# Reshaping a nanobody against dCTP deaminase

Our target was dCTP deaminase from a Planctomycetota bacterium.

Target sequence: MILSKEQILEELESGRLLIDPFDPSLVGAASVDLTVSRYFRRLSLHGGPIDVRQEADYRDYSELVEVAEDGCIEVNPRETILGITREQVGLPDNLCGWFEGRSRFARLGLLVHISAGFMQPGTRNNQVLEISNMAPRPLRLFPGTPLCQFIFQRTAGNTRHQGRYTRQTIDDFRGTSAGPAKT

Starting nanobody, numbered sequentially along the chain: QVQLVESGGGLVQAGGSLRLSCAVSGRTLSNYSMGWFRQAPGKEREFVATIGWLLGKTLYADSVKGRFTISRDTAKNMVFLQMNSLKIEDTALYYCAVLRPYTDYGKSSPEAYAYWGQGTQVTVSS

This is the structural model for those sequences.
């Protein structure tokens, strides 16, 4: 069962669901908009083929781009970059989550995930976005824009996921595969 | 950091009324629920009431239902506990608390709360 607005608010107010920071104006009928931070990564154009193996780490094949809060980043036609949400989302053991684009931005040719839009129960992280421009013109992204929406669905039982990115933060995104950025 | 300040405690005769207040400072409260707990000497903290910050939904301990009313003022970041028909058994140190934004504990459990005030004493005499 996909959670409606009241059910999302009940999970938040009970402390089972985390969205931090939380802006009530971003809650839709059955979703919560999430905003992009000022931290991005461009995929590296250098080197040979990337071996798609279990130990591969996206930070080894991309370069951090930090944008001023009042600045922007251009995403070229057919380019994929990575972004990360300002909000940390924490799911209880009986909720999973889904990313979707918002139609307002999707109609400009903007994708916010390639194929990994599913968030497992028990995950508590800032969400990495796989941002692709399918338009014939460059797209400018501005920190703080609610680029995507997040949909919550109850699982048929309780479960908790363990994985590399279940606790990933903005500092981890800013860092290297060896560790998070020092603050 | 969150700071909680309770007020409104005091000495009251059985059958009387008191109104407790809790002022919260130092943070945004848009998604945190608030609760009242109490502790009599030699006893563990006992749930009294909670109110959800987003929906305003309330929950009361059975021992206070019908006598106590929790309310909130979201604009002033305040929570109130109106206590009517007070009994000697209501004598305790009353604590205001803020729910953890991410917890497996229920709202009636003290473990669900991250921040606590120093408490205000309520003493009910015969």
């Amino acid at each position: 069962m996909i959670l409606s607005k009241e059910q999302i608010l009940e999970e938040l107010e009970s402390g089972r669901l985390l969205i931090d920071p939380f802006d009530p104006s971003l809650v839709g009928a059955a979703s919560v908009d999430l905003t992009v931070s000022r931290y991005f990564r461009r995929l590296s154009l250098h080197g040979g083929p990337i071996d798609v193996r279990q130990e591969a780490d996206y930070r080894d094949y991309s370069e951090l781009v930090e944008v001023a809060e009042d600045g922007c980043i251009e995403v070229n036609p057919r380019e994929t970059i990575l972004g990360i949400t300002r909000e940390q989302v924490g799911l209880p053991d009986n909720l999973c989550g889904w990313f979707e684009g918002r139609s307002r931005f999707a109609r400009l040719g903007l994708l916010v995930h390639i194929s990994a839009g599913f968030m497992q129960p028990g995950t508590r992280n800032n969400q990495v976005l796989e941002i692709s421009n399918m338009a014939p013109r460059p797209l400018r992204l501005f920190p703080g824009t609610p680029l995507c929406q997040f949909i919550f669905q109850r699982t048929a039982g309780n479960t908790r996921h363990q994985g590399r990115y279940t606790r990933q933060t903005i500092d981890d995104f800013r860092g290297t595969s060896a560790g998070p950025a020092k603050t | 950091q969150v700071q909680l300040v309770e007020s409104g405690g005091g000495l009251v005769q059985a059958g009387g009324s008191l109104r407790l207040s809790c002022a919260v400072s130092g943070r945004t409260l848009s998604n945190y629920s608030m609760g009242w707990f109490r502790q009599a000497p030699g006893k563990e903290r006992e749930f009294v009431a909670t109110i959800g910050w987003l929906l305003g939904k309330t929950l009361y301990a059975d021992s206070v239902k019908g006598r106590f009313t929790i309310s909130r003022d979201t604009a002033k970041n305040m929570v109130f506990l109106q206590m009517n028909s007070l009994k000697i058994e209501d004598t305790a140190l009353y604590y205001c608390a803020v729910l953890r934004p991410y917890t497996d504990y229920g709202k009636s459990s003290p473990e669900a709360y991250a921040y606590w005030g120093q408490g205000t004493q309520v003493t009910v005499s015969s």

All structures and effects on binding here were computed, and none was tested by experiment.

## 1. Positions 55 and 107

We begin with Leu55His in the nanobody's CDR2 and Lys107His in CDR3. The leucine had packed against target Leu9, Glu10 and Glu13, the lysine against target Ser14. The mutant was predicted to bind far more weakly and could not be placed reliably. Perhaps rigid, polar rings fitted poorly where flexible carbon chains had lain.

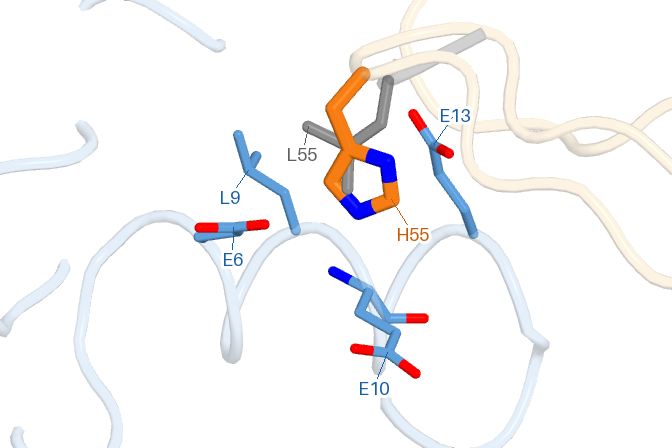
Leu55His beside target Leu9, Glu10 and Glu13, with the old side chain gray, the new orange and the target blue. Each close-up shows one of several predicted models, with close polar atoms joined by dashes; the text goes by what most predictions agree on, which may be fewer bonds.

## 2. Positions 102 and 107

Next came Tyr102Thr and Lys107Asn. CDR3's Tyr102 had covered target Arg16, Leu18, Gly90, Leu91 and Arg124 and hydrogen-bonded to the Leu91 backbone, while Lys107 met target Ser14. Predicted binding fell sharply, with no dependable pose. Both replacements were shorter, and threonine probably could not span the ring's broad patch.

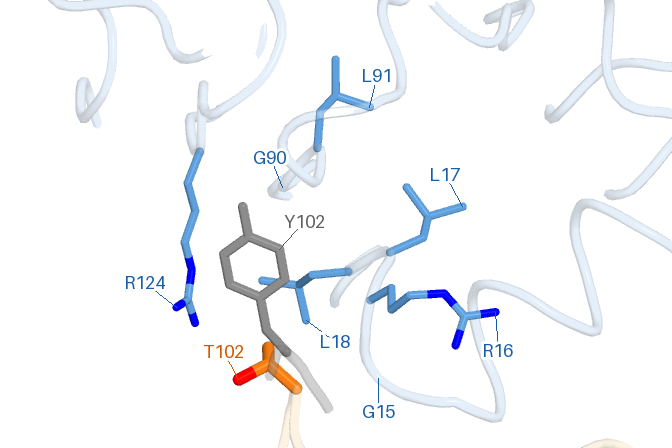
Tyr102Thr near target Arg16, Leu18 and Leu91.

## 3. Positions 30, 100 and 103

This mutant combined Ser30Gln, Arg100Thr and Thr103Glu. CDR1's Ser30 had hydrogen-bonded to the target's Phe22 backbone. In CDR3, Arg100 grazed target Gly15, and Thr103 bonded to it backbone to backbone. Predicted binding was greatly reduced and the placement uncertain. Glutamate may have suited that close approach poorly.

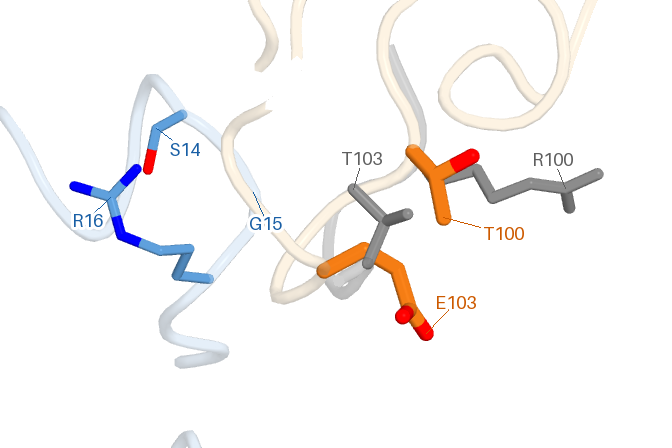
Thr103Glu and Arg100Thr overlaid on the working design's pose, near target Gly15.

## 4. Positions 52 and 56

Gly52Asp and Gly56His replaced CDR2 glycines that only brushed target Glu13. The mutant was predicted to bind much more weakly, and no convincing complex emerged. Added side chains could have strained the loop, and aspartate could have repelled the glutamate.

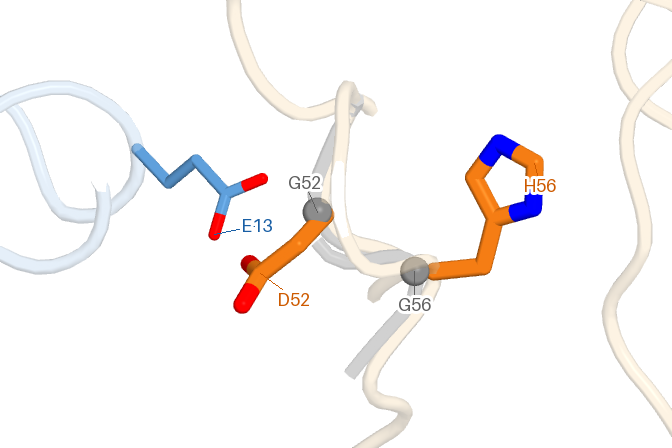
Gly52Asp and Gly56His around target Glu13.

## 5. Positions 33, 54 and 101

Now take Ser33Lys, Leu54Tyr and Pro101Phe. Ser33 had hydrogen-bonded to the target's Glu13 backbone, Leu54 nestled against target Leu9, Glu13 and Phe22, and Pro101 skimmed target Gly15, Leu17 and Leu18. Predicted binding dropped steeply, leaving the pose unresolved. Every residue grew, so crowding was plausible.

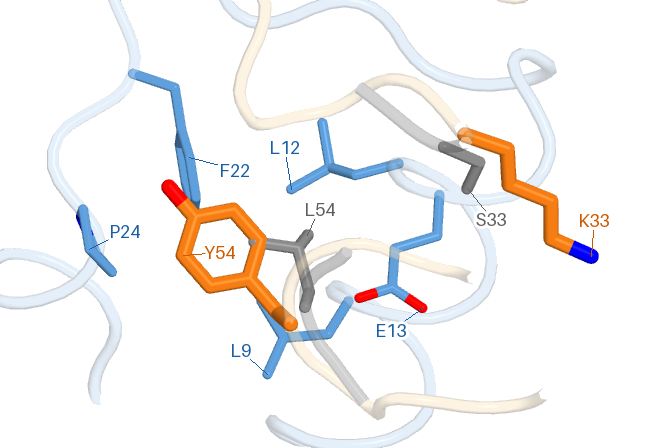
Leu54Tyr and Ser33Lys near target Leu9, Glu13 and Phe22.

## 6. Positions 30, 33 and 101

Pro101Phe returned with Ser30Lys and Ser33Tyr. The serines had bonded to the target backbone at Phe22 and Glu13 respectively, while the proline made only glancing contact. Predicted binding was again much reduced, without a trustworthy pose. Longer side chains probably could not reproduce serine's short-range hydrogen bonds.

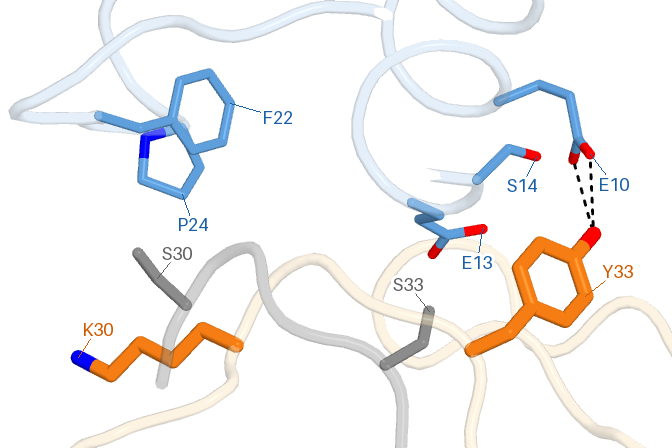
Ser33Tyr and Ser30Lys near target Glu13 and Phe22.

## 7. Positions 30, 53 and 102

Here we had Ser30Trp, Trp53Tyr and Tyr102Leu. Ser30 had bonded to target Phe22, Trp53 grazed target Glu13, and Tyr102 covered the patch around target Leu18. This mutant was predicted to bind more weakly, its position uncertain. Leucine lacked tyrosine's flat face and hydroxyl, though any of the substitutions might have contributed.

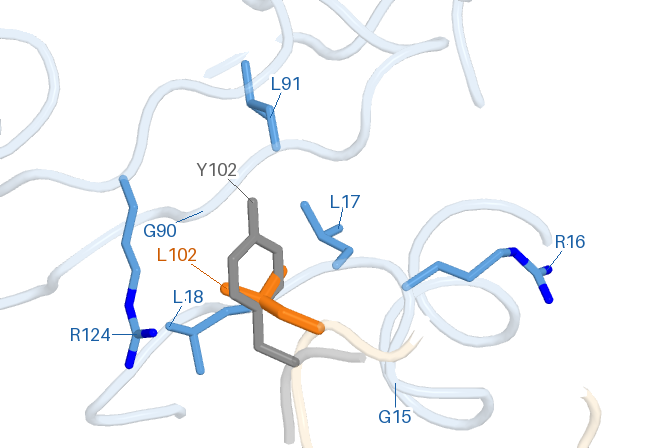
Tyr102Leu near target Arg16, Leu18 and Arg124.

## 8. Positions 54 and 56

Leu54His and Gly56Arg altered the leucine lying against target Leu9 and Phe22 and the glycine beside target Glu13. The predicted loss of binding was large, and the model found no reliable arrangement. Arginine's complementary charge may have counted for less than hydrophobic packing and loop shape.

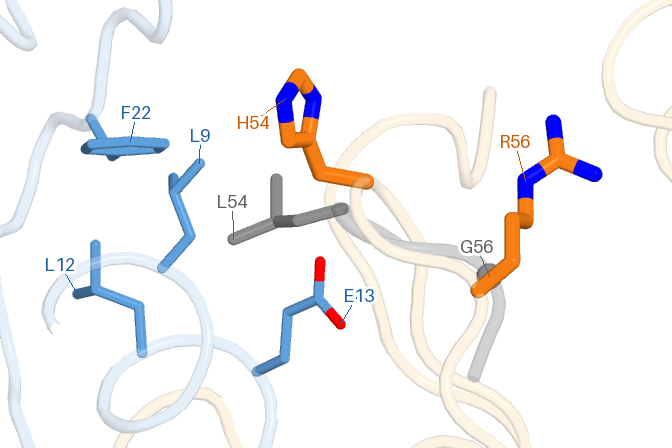
Leu54His and Gly56Arg near target Leu9, Glu13 and Phe22.

## 9. Positions 57 and 99

Consider Lys57Tyr with Leu99Asp. Lys57 had formed salt bridges with target Glu6 and Glu10, and Leu99 rested on target Ser14. Much weaker binding was predicted, with no settled pose. Removing a positive charge and adding a negative one probably suited this acidic helix badly.

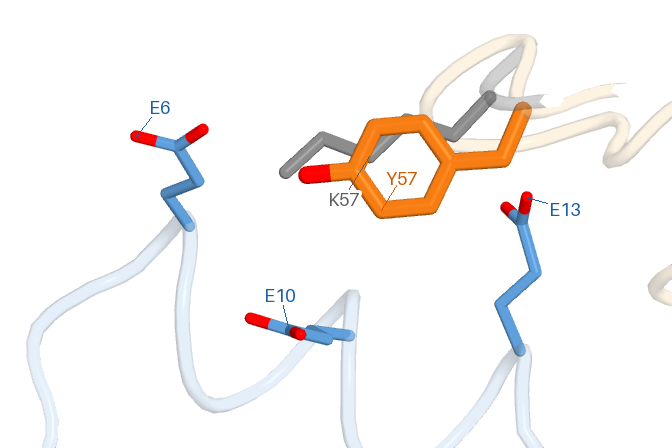
Lys57Tyr beside target Glu6, Glu10 and Glu13.

## 10. Positions 33 and 102

Ser33Arg and Tyr102Lys replaced the serine bonded to the target's Glu13 backbone and the ring lying across target Arg16, Leu18 and Arg124. Predicted binding was reduced, and the complex was poorly defined. Arginine may have been too bulky, and lysine may have been repelled by the target's arginines.

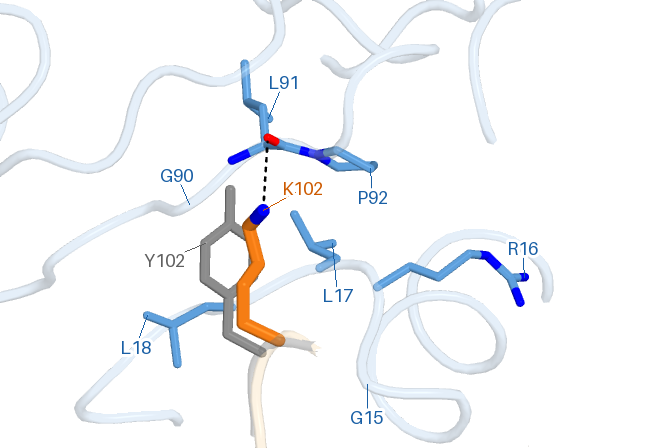
Tyr102Lys near target Arg16, Leu18 and Leu91.

## 11. Positions 53 and 55

Trp53Tyr reappeared, now with Leu55Val. Trp53 had scarcely reached target Glu13, whereas Leu55 bonded to it through its backbone and packed along target Leu9, Glu10 and Glu13. The mutant was predicted to bind more tightly and became the working design.

Val55 kept the leucine's contacts. Tyr53 packed on target Glu13, and the backbones of Tyr53, Gly56 and Lys57 gained hydrogen bonds to it. Together, the smaller side chains may have let CDR2 close around that glutamate. This apparently outweighed losing Lys57's bridge to target Glu6, Asn31's packing on target Phe22 and Tyr102's on target Leu91.

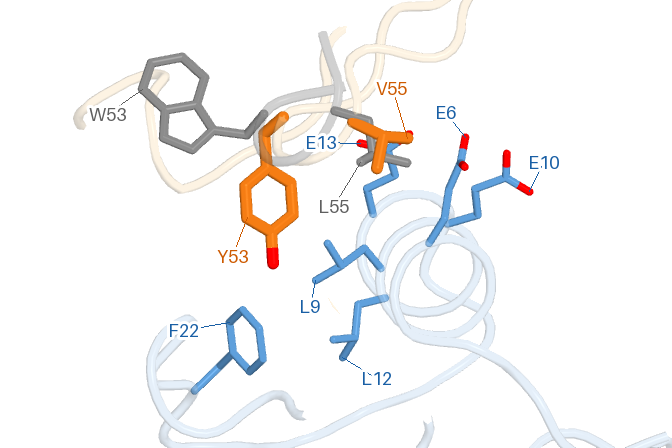
Leu55Val and Trp53Tyr near target Leu9, Glu10 and Glu13.

## 12. Positions 56 and 101

On that background came Gly56Tyr and Pro101Ser. Gly56's backbone had bonded to target Glu13, while Pro101 lightly touched target Leu12, Gly15 and Leu17. Predicted binding was far weaker, with no credible placement. Like the earlier replacements of Gly56, tyrosine may have distorted the loop.

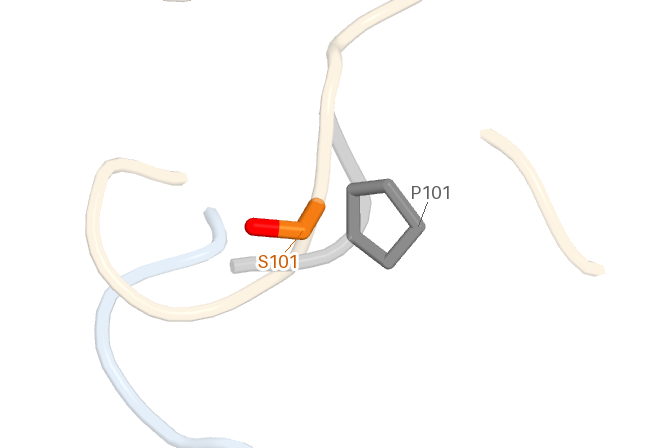
Pro101Ser overlaid on the working design's pose, with no target residue close enough to draw.

## 13. Positions 101 and 107

Pro101Arg and Lys107Arg changed two lightly engaged residues, the proline near target Gly15 and the lysine, which by now only grazed target Ser14. Predicted binding improved, and both were carried forward. Arg107 packed on Ser14, while Arg101 still made only faint contacts, now including target Phe22. The firmer packing may have helped, although neither substitution was tested alone.

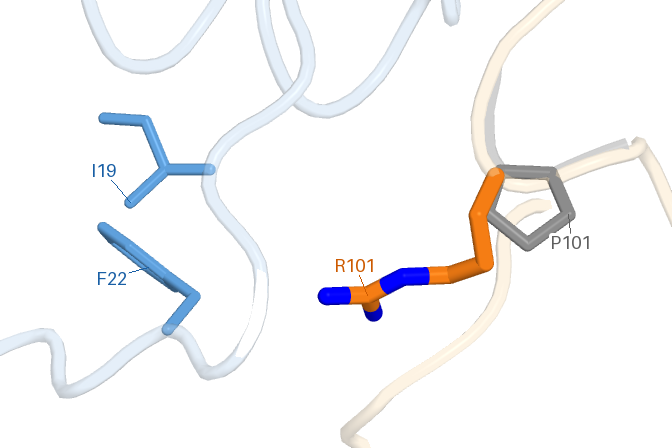
Pro101Arg near target Ile19 and Phe22.

## 14. Positions 54 and 107

Then came Leu54Lys and Arg107Tyr. Leu54 had packed against target Leu9, Leu12, Glu13 and Phe22, and Arg107 against target Ser14. The mutant was predicted to bind far more weakly and had no well-defined pose. Putting a charge into that largely hydrophobic patch was probably costly.

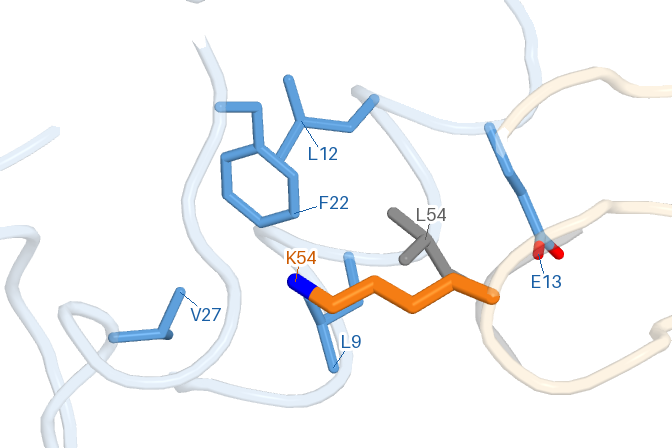
Leu54Lys overlaid on the working design's pose, near target Leu9, Leu12 and Phe22.

## 15. Positions 53 and 104

Tyr53His and Asp104Gly replaced the ring on target Glu13 and CDR3's salt-bridge partner for target Arg160. Predicted binding was reduced. His53 preserved both the packing and the backbone bond, but Gly104 made no lasting contact. The lost bridge or a floppier loop might have mattered, though the histidine could not be excluded.

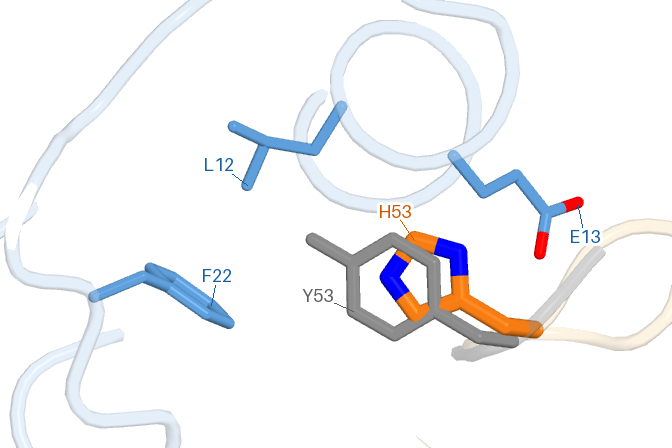
Tyr53His near target Leu12, Glu13 and Phe22.

## 16. Positions 57, 99 and 101

This mutant carried Lys57Ala, Leu99Phe and Arg101Gly. Lys57 had paired with target Glu10, Leu99 packed on target Ser14, and Arg101 skimmed the surface nearby. Predicted binding declined greatly, and the pose became unreliable. Alanine could not make the salt bridge, and the other substitutions may have unsettled CDR3.

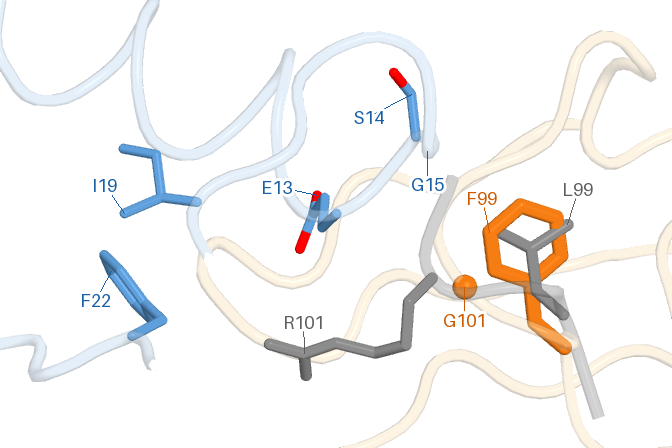
Leu99Phe and Arg101Gly near target Ser14, Gly15 and Phe22.

## 17. Positions 57, 102 and 103

Now to Lys57Asn, Tyr102Leu and Thr103Ser, at residues that had engaged target Glu10, the Leu18 patch and the Gly15 backbone, respectively. Binding was predicted to be much weaker, with no secure placement. Giving up both the charge and the aromatic ring seemed a likelier cause than the modest change to serine.

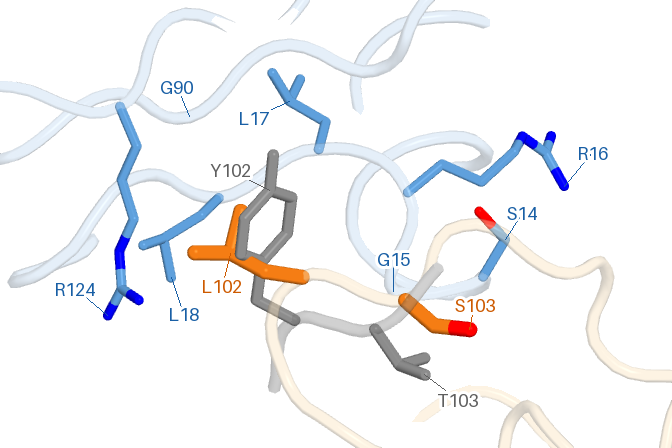
Tyr102Leu and Thr103Ser near target Gly15, Arg16 and Leu18.

## 18. Positions 28, 104 and 108

Thr28Asp, Asp104Thr and Ser108Asp came together. Neither CDR1's Thr28 nor CDR3's Ser108 had steadily touched the target, while Asp104 bridged to target Arg160. The mutant was predicted to bind more tightly and became the working design. None of the new residues made steady contact, so the contacts did not explain the gain. The bridge was evidently dispensable here, so its loss alone probably did not account for mutant 15.

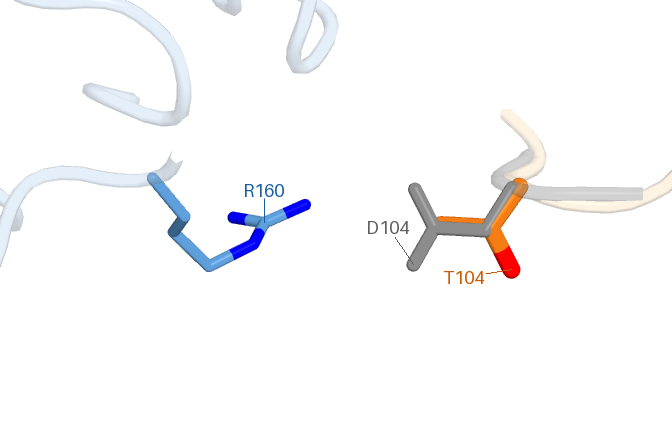
Asp104Thr near target Arg160.

## What the predictions favor

That last mutant was the best overall, retaining Thr28Asp, Trp53Tyr, Leu55Val, Pro101Arg, Asp104Thr, Lys107Arg and Ser108Asp. It was predicted to bind far more tightly than the starting nanobody, although its modeled interface was only moderately certain.

Final sequence: QVQLVESGGGLVQAGGSLRLSCAVSGRDLSNYSMGWFRQAPGKEREFVATIGYLVGKTLYADSVKGRFTISRDTAKNMVFLQMNSLKIEDTALYYCAVLRRYTTYGRDSPEAYAYWGQGTQVTVSS

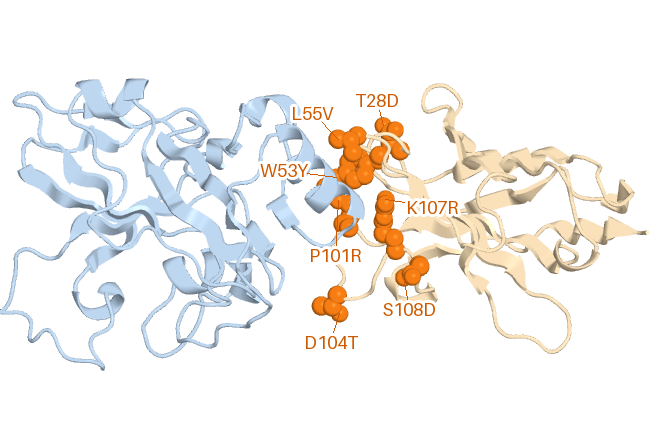
The final complex, with the target pale blue, the nanobody pale orange and the changed side chains as orange spheres.

So what did this target want? Substitutions always came in groups, so preferences at single positions remain inferences. Above all, the predictions favored a CDR2 whose backbone, from 53 through 57, cradled target Glu13. That went with tyrosine at 53, glycines at 52 and 56, and a small serine at 33 reaching the target backbone. Leu54 and Val55 supplied compact hydrophobic packing around target Leu9, and Lys57 a positive charge for target Glu10.

In CDR3, they favored an aromatic Tyr102 across target Arg16, Leu17, Leu18, Gly90 and Arg124, with Thr103 holding the target's Gly15 backbone. Leu99 and a long, basic Arg107 rested on target Ser14, while arginine suited the loosely engaged position 101.

The predictions argued against bulk at 33, 52 or 56, polar or charged residues at 54 and 55, and giving up Lys57's charge or Tyr102's ring.